A phenylalanine set among leucines and a histidine marks a largely helical site on the divalent-cation tolerance protein CutA, from an unclassified Polynucleobacter. The binder is a nanobody, and each mutant is compared with the working design, the best found up to that point. All structures and outcomes are computed, with each effect judged by comparing predicted interfaces, and nothing is measured.

Target: MSKICLLITTFPSAEEAQVFGKLVVGNHLAACIQIQAPCTSIYQWEGVLETTQEYPVHIKTASSNKEALKKFIREHHSYEVPEIVCIDVDDVDTTYAEWVVNQTNKENKK

Starting nanobody: QVQLQESGGGLVQAGGSLRLSCAASGSIYSNAITGWYRQAPGKQREFVAISDSQYALYAGSVKGRFTISRDNAKNTVYLQMNSLEPEDTAVYYCNVFQDNESYWGQGTQVTVSA

Numbering runs sequentially along each chain and follows no antibody scheme. Replacements are always in the binder.

## Mutant 1

Q: What do L57S, F97V and S102G do to the starting design?

A: Predicted binding is reduced. Originally, binder Leu57 in CDR2 rests on target Glu16 and Val19. In CDR3, Phe97 lies against target Leu29 and Phe72, and Ser102 hydrogen-bonds to target Glu75. Shrinking all three plausibly removes too much contact, but the mutant cannot be placed reliably on the target, so its contacts are unknown.

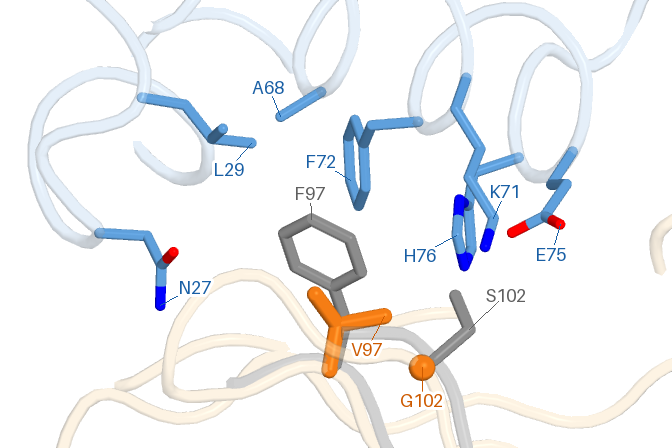
F97V and S102G, laid onto the earlier pose near target Leu29, Phe72 and Glu75, with old side chains gray, new ones orange and target residues blue. Throughout, dashed lines are the polar contacts of just the one model drawn; some don't hold up in repeat predictions, and the text doesn't count them.

## Mutant 2

Q: What happens with N31K in CDR1?

A: Predicted affinity rises sharply. Lysine keeps the asparagine's backbone hydrogen bond to target Asn27 and its contact with Lys109, then adds contacts with target His28 and Lys110 and a hydrogen bond to the Asn108 backbone. Binder Tyr29 and Ser30 also engage target Lys110. A fuller hold on the target's C-terminal tail is the likely benefit, and this becomes the working design.

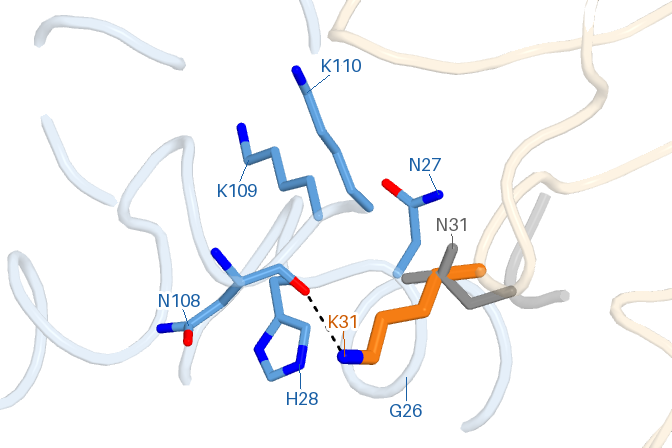
N31K beside target Asn27, His28 and Asn108 to Lys110.

## Mutant 3

Q: How does the combination K31N, D52N and S53D fare?

A: Predicted binding is improved. The restored Asn31 gives up lysine's contacts with target His28, Lys109 and Lys110, but hydrogen-bonds to Gly26, Asn27 and Asn108. Elsewhere, binder Asp99 bonds to target Asn108 and binder Ile33 reaches target Val24.

In CDR2, residue 52 still lies on target Leu23, while residue 53 has no lasting contact in either form. These two are now the only differences from the start, so together they account for the gain over it. A neutral amide may suit the leucine better than a carboxylate does. The mutant is carried forward.

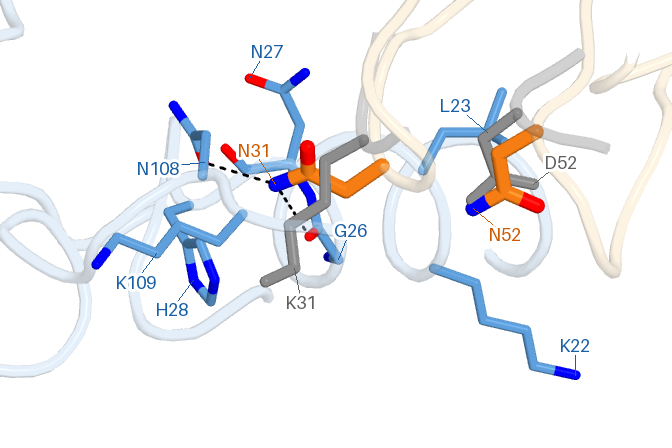
K31N and D52N near target Leu23, Gly26, Asn27 and Asn108.

## Mutant 4

Q: What follows from S30N, A56S and F97I?

A: Predicted binding is much weaker. Binder residues 30 and 56 lose contacts that were only marginal. Ile97 keeps target Phe72 and gains His76, but lets go of Asn27 and Leu29, and binder Asn31 loses its bond to target Asn108. A branched side chain may span this patch less well than a ring, though F97I is not tested alone.

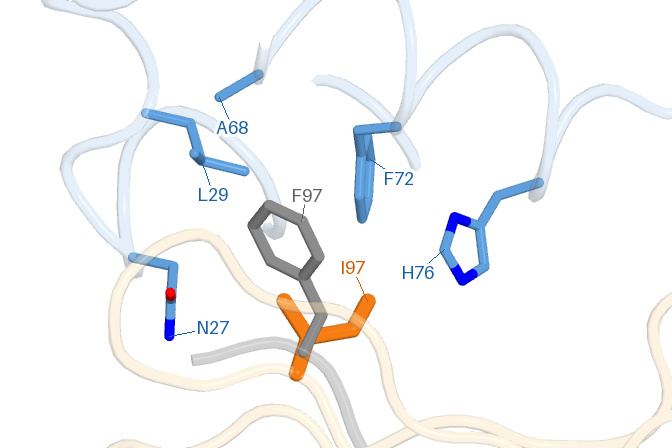
F97I among target Asn27, Leu29, Phe72 and His76.

## Mutant 5

Q: What is the effect of Y55S in CDR2?

A: Predicted affinity falls. Binder Tyr55 leans on target Lys22, whereas serine only grazes Val19, Lys22 and Leu23. Lysine has a long hydrocarbon stem, and serine probably offers too little nonpolar surface to cover it.

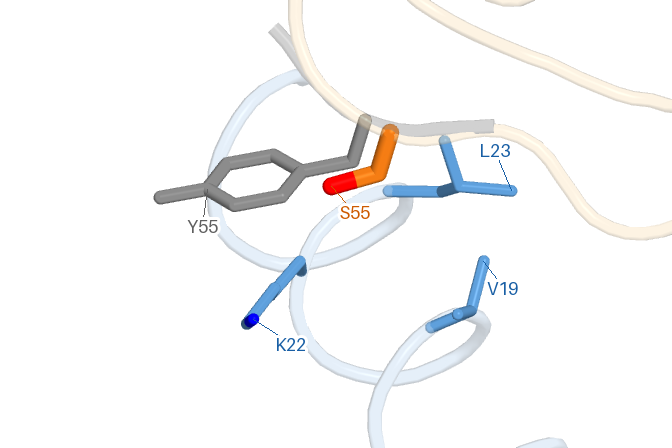
Y55S next to target Val19, Lys22 and Leu23.

## Mutant 6

Q: How do Y29D, S51Q and N52S change things?

A: They are predicted to diminish binding greatly. Binder Tyr29 rested on target Asn108, but aspartate merely brushes Lys109. Ser52 loosens the contact with target Leu23, which residue 51 only skims in either form. Binder Asn31 also loses hydrogen bonds to target Gly26 and Asn108. Thinner packing in both loops could explain the drop.

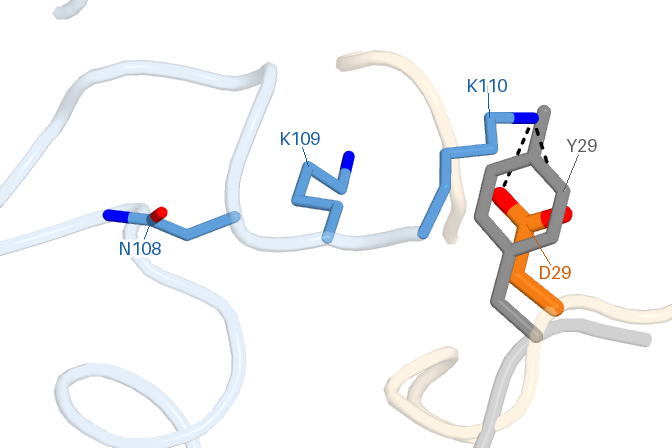
Y29D near target Asn108, Lys109 and Lys110.

## Mutant 7

Q: What comes of I28Q, N95R and D99N?

A: Predicted affinity is lower. In CDR3, Asn95 only lightly met target His76. Arginine forms a salt bridge with target Glu75, but also brings its positive charge close to Lys71. Binder Asn99 lacks the aspartate's bond to target Asn108, and residue 28 stays out of contact. The binder shifts on the target, so the new salt bridge may not repay the disturbance.

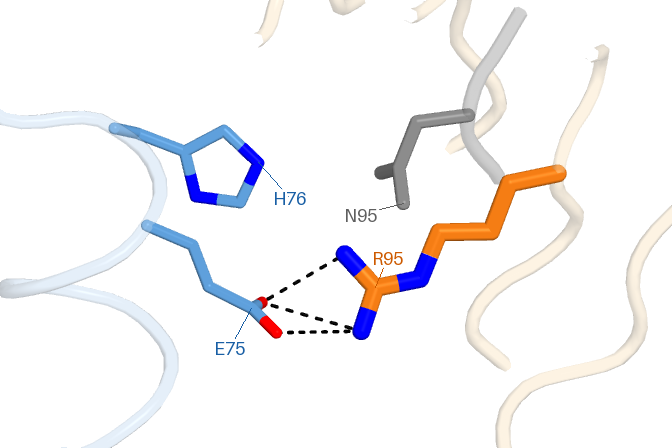
N95R beside target Glu75 and His76.

## Mutant 8

Q: What does N100Y do in CDR3?

A: Predicted binding is weaker. Binder Asn100 hydrogen-bonds to target Asn65 and touches Ala68. Tyrosine reaches further, bonding to the backbones of target His28 and Thr104 and contacting Leu29, Asn65, Ala68 and Lys106. Meanwhile binder Tyr29 and Asn31 lose their contacts with target Asn108, and Asn31 its bond to Gly26. The ring seems to make its contacts at the expense of CDR1.

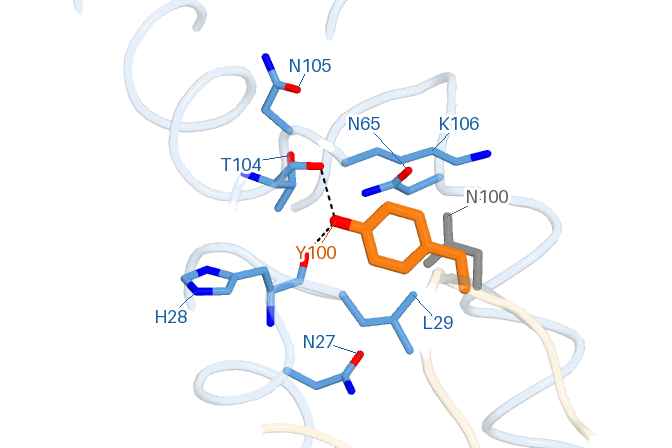
N100Y among target His28, Leu29, Asn65, Thr104 and Lys106.

## Mutant 9

Q: What results from N95W, F97I and N100D together?

A: Predicted affinity falls steeply. These CDR3 replacements add bulk where the binder skimmed target His76, remove the ring against Leu29 and Phe72, and put a charge where it bonded to Asn65. No dependable binding arrangement emerges, so contacts cannot show which matters most.

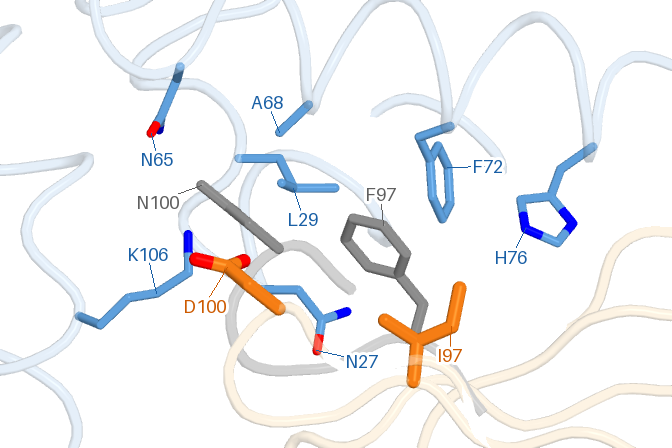
F97I and N100D with target Leu29, Asn65, Ala68 and Phe72.

## Mutant 10

Q: How does the design respond to Y29F, N31D and A56T?

A: Predicted binding is reduced. Without the hydroxyl, binder residue 29 no longer holds target Asn108. Asp31 keeps only the backbone bond to target Asn27, and residue 56 still just brushes Val19. Aspartate lacks asparagine's side-chain hydrogen donor, which may contribute, but the replacements are not separated.

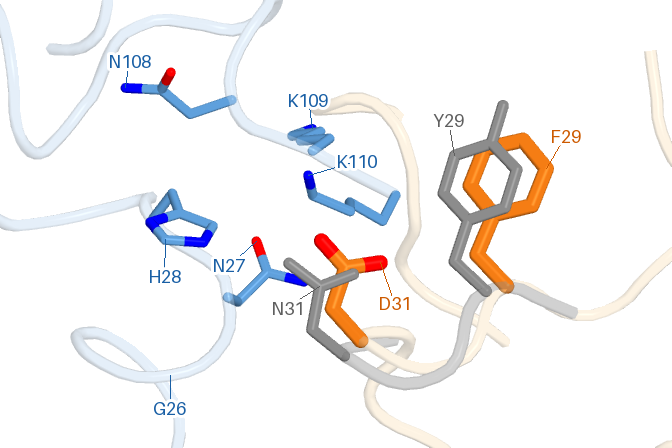
N31D and Y29F near target Gly26, Asn27 and Asn108.

## Mutant 11

Q: What happens with S30D, L57A and N100D?

A: Predicted affinity is far lower. Binder Asp30 loses serine's faint contact with the target's tail, and Ala57 keeps target Val19 but not Glu16. Asp100 trades the hydrogen bond to target Asn65 for a salt bridge with Lys109. As with Tyr100, CDR1 loses bonds to target Gly26 and Asn108, suggesting that the two loops depend on each other.

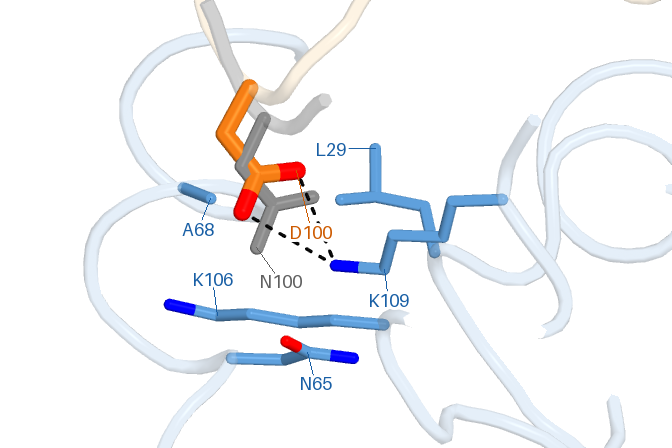
N100D with target Asn65, Ala68 and Lys109.

## Mutant 12

Q: What is the outcome of I33L, A56L and S102T?

A: Predicted binding drops heavily. In CDR1, Ile33 fits against target Leu23, Val24, Asn27 and Phe72, while leucine retains only Leu23 and Phe72. Binder Leu56 loses alanine's light touch on target Val19, and Thr102 keeps the bond to target Glu75. The binder shifts, and Asn31 loses even its backbone bond to target Asn27. Isoleucine's shape may matter here, although the other replacements could be responsible.

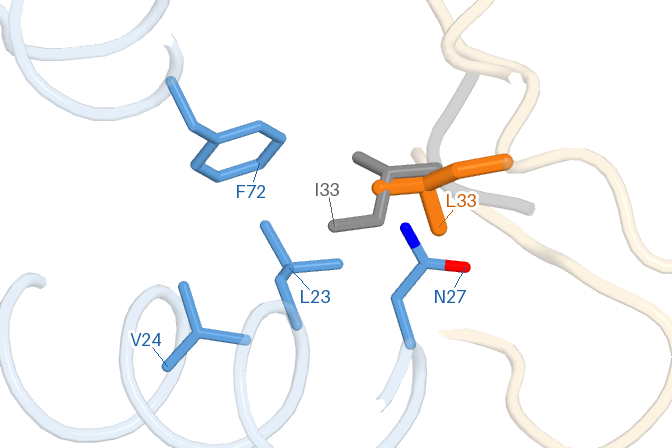
I33L against target Leu23, Val24, Asn27 and Phe72.

## Mutant 13

Q: What does Y55T do?

A: Predicted binding is essentially unchanged. Threonine keeps tyrosine's contact with target Lys22 and adds Leu23, while binder Asn52 bonds to the Lys22 backbone. Its methyl group probably supplies the packing that serine lacked, so a ring appears unnecessary. The working design keeps Tyr55.

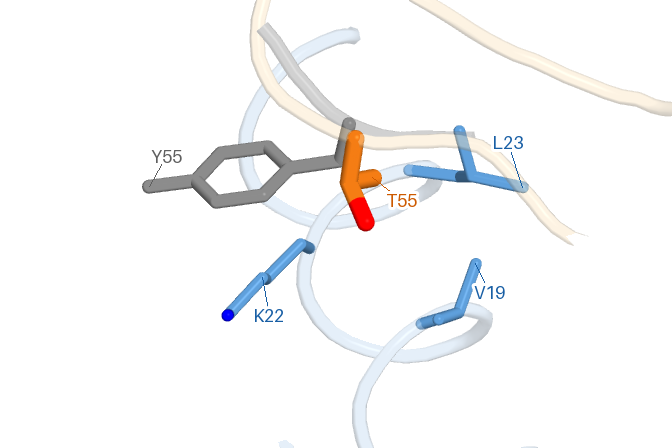
Y55T next to target Lys22 and Leu23.

## Mutant 14

Q: What follows from D53S, F97W and E101D?

A: Predicted affinity stays about level. Binder Trp97 keeps target Leu29 and Phe72, exchanging Asn27 for Ala68 and Lys71. Binder Asp101 makes a salt bridge with target Lys71 that glutamate did not, and residue 53 remains out of contact. Binder Ile33 loses target Val24, and Asp99 its bond to Asn108, so gains and losses may cancel. The mutant is not kept.

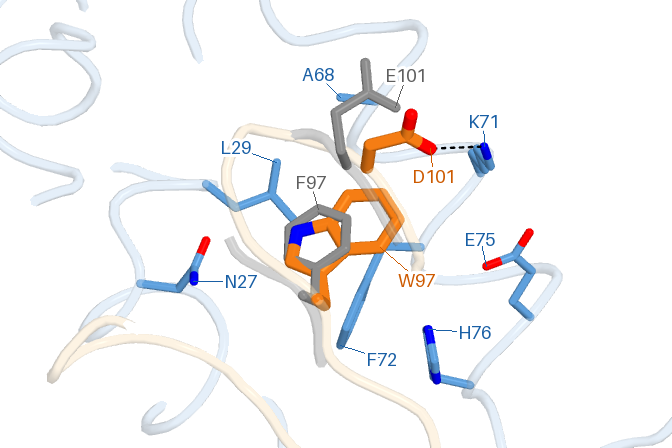
F97W and E101D near target Leu29, Ala68, Lys71 and Phe72.

## Mutant 15

Q: How do S51G, L57T and F97W fare?

A: They are predicted to boost binding. Binder Trp97 again covers target Leu29, Ala68, Lys71 and Phe72. Thr57 keeps leucine's contact with target Val19 and swaps packing on Glu16 for a hydrogen bond to Glu15, a fitting role for a side chain with both a methyl and a hydroxyl. Residue 51 still only skims target Leu23, but its neighbor Ile50 now reaches target Phe72. No single replacement can take the credit, and all three enter the working design.

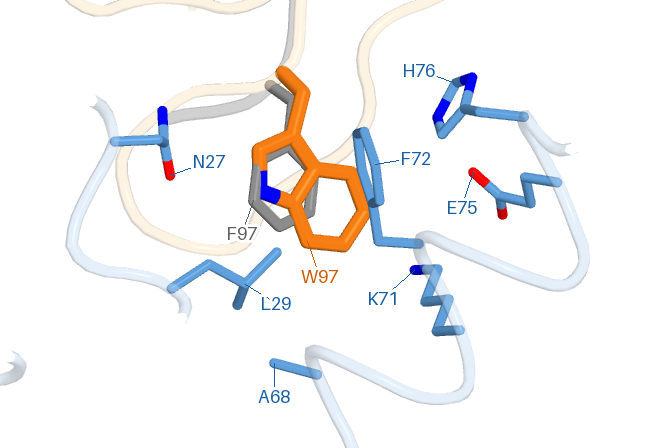
F97W against target Leu29, Ala68, Lys71 and Phe72.

## Mutant 16

Q: What is the effect of N31V?

A: Predicted binding is much the same. Valine gives up asparagine's bonds to target Gly26 and Asn108, but keeps the backbone bond to Asn27, lies against Lys109 and Lys110, and pairs its backbone with that of Lys110. The target's tail can apparently be held in more than one way. Asn31 stays.

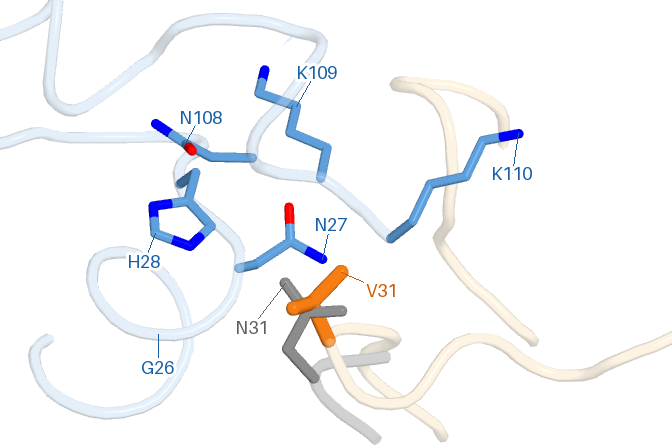
N31V beside target Asn27, Lys109 and Lys110.

## Mutant 17

Q: What happens with A32G in CDR1?

A: Predicted affinity hardly moves. Alanine and glycine both make only glancing contact with target Asn27, so the methyl probably contributes little. Ala32 is retained.

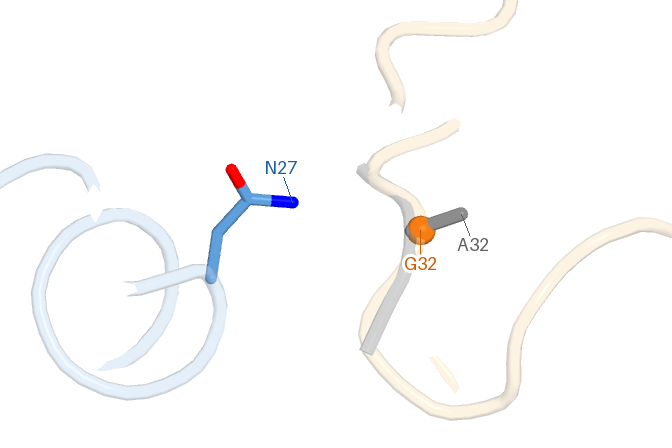
A32G near target Asn27.

## What the target wants

The best design is mutant 15, which differs from the start by S51G, D52N, S53D, L57T and F97W. Its modelled interface is confident, and its predicted binding is far stronger than the start's.

Final nanobody: QVQLQESGGGLVQAGGSLRLSCAASGSIYSNAITGWYRQAPGKQREFVAIGNDQYATYAGSVKGRFTISRDNAKNTVYLQMNSLEPEDTAVYYCNVWQDNESYWGQGTQVTVSA

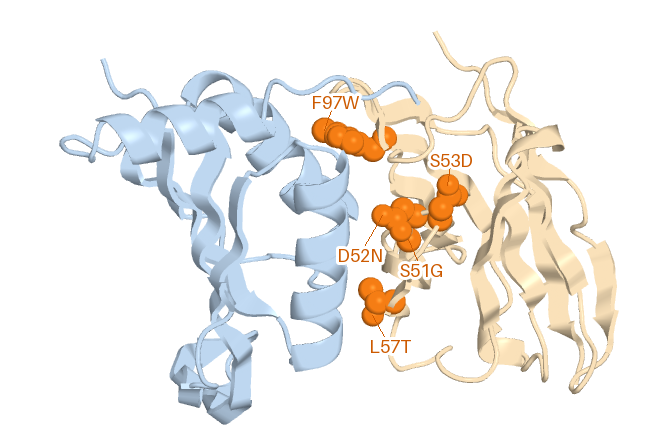
The final complex, with the target pale blue, the binder pale orange and side chains that differ from the start as orange spheres.

The predictions favor nonpolar cover for target Leu23, Val24, Leu29 and Phe72, supplied by binder Ile33, Ile50 and an aromatic ring at 97. Along the target helix bearing Glu15 to Leu23, they favor neutral Asn52, tyrosine or threonine at 55, and Thr57. Several of these preferences come from combined replacements and remain tentative.

Around that core, binder residue 31 should keep its backbone bond to target Asn27 and engage the tail, as asparagine, lysine and valine each can. Binder Tyr29 and Asp99 hold target Asn108, Asn100 bonds to Asn65, and Ser102 to Glu75. In the framework, which was never varied, Tyr37, Gln44 and Lys63 meet target His76, Glu80 and Glu15 respectively.

The predictions argue against serine at binder position 55 and tyrosine at 100 and, less directly, against valine or isoleucine at 97, leucine at 33, large residues at 95 and aspartate at 100. They also discourage adding a salt bridge or extra bulk where it loosens CDR1's hold on the target.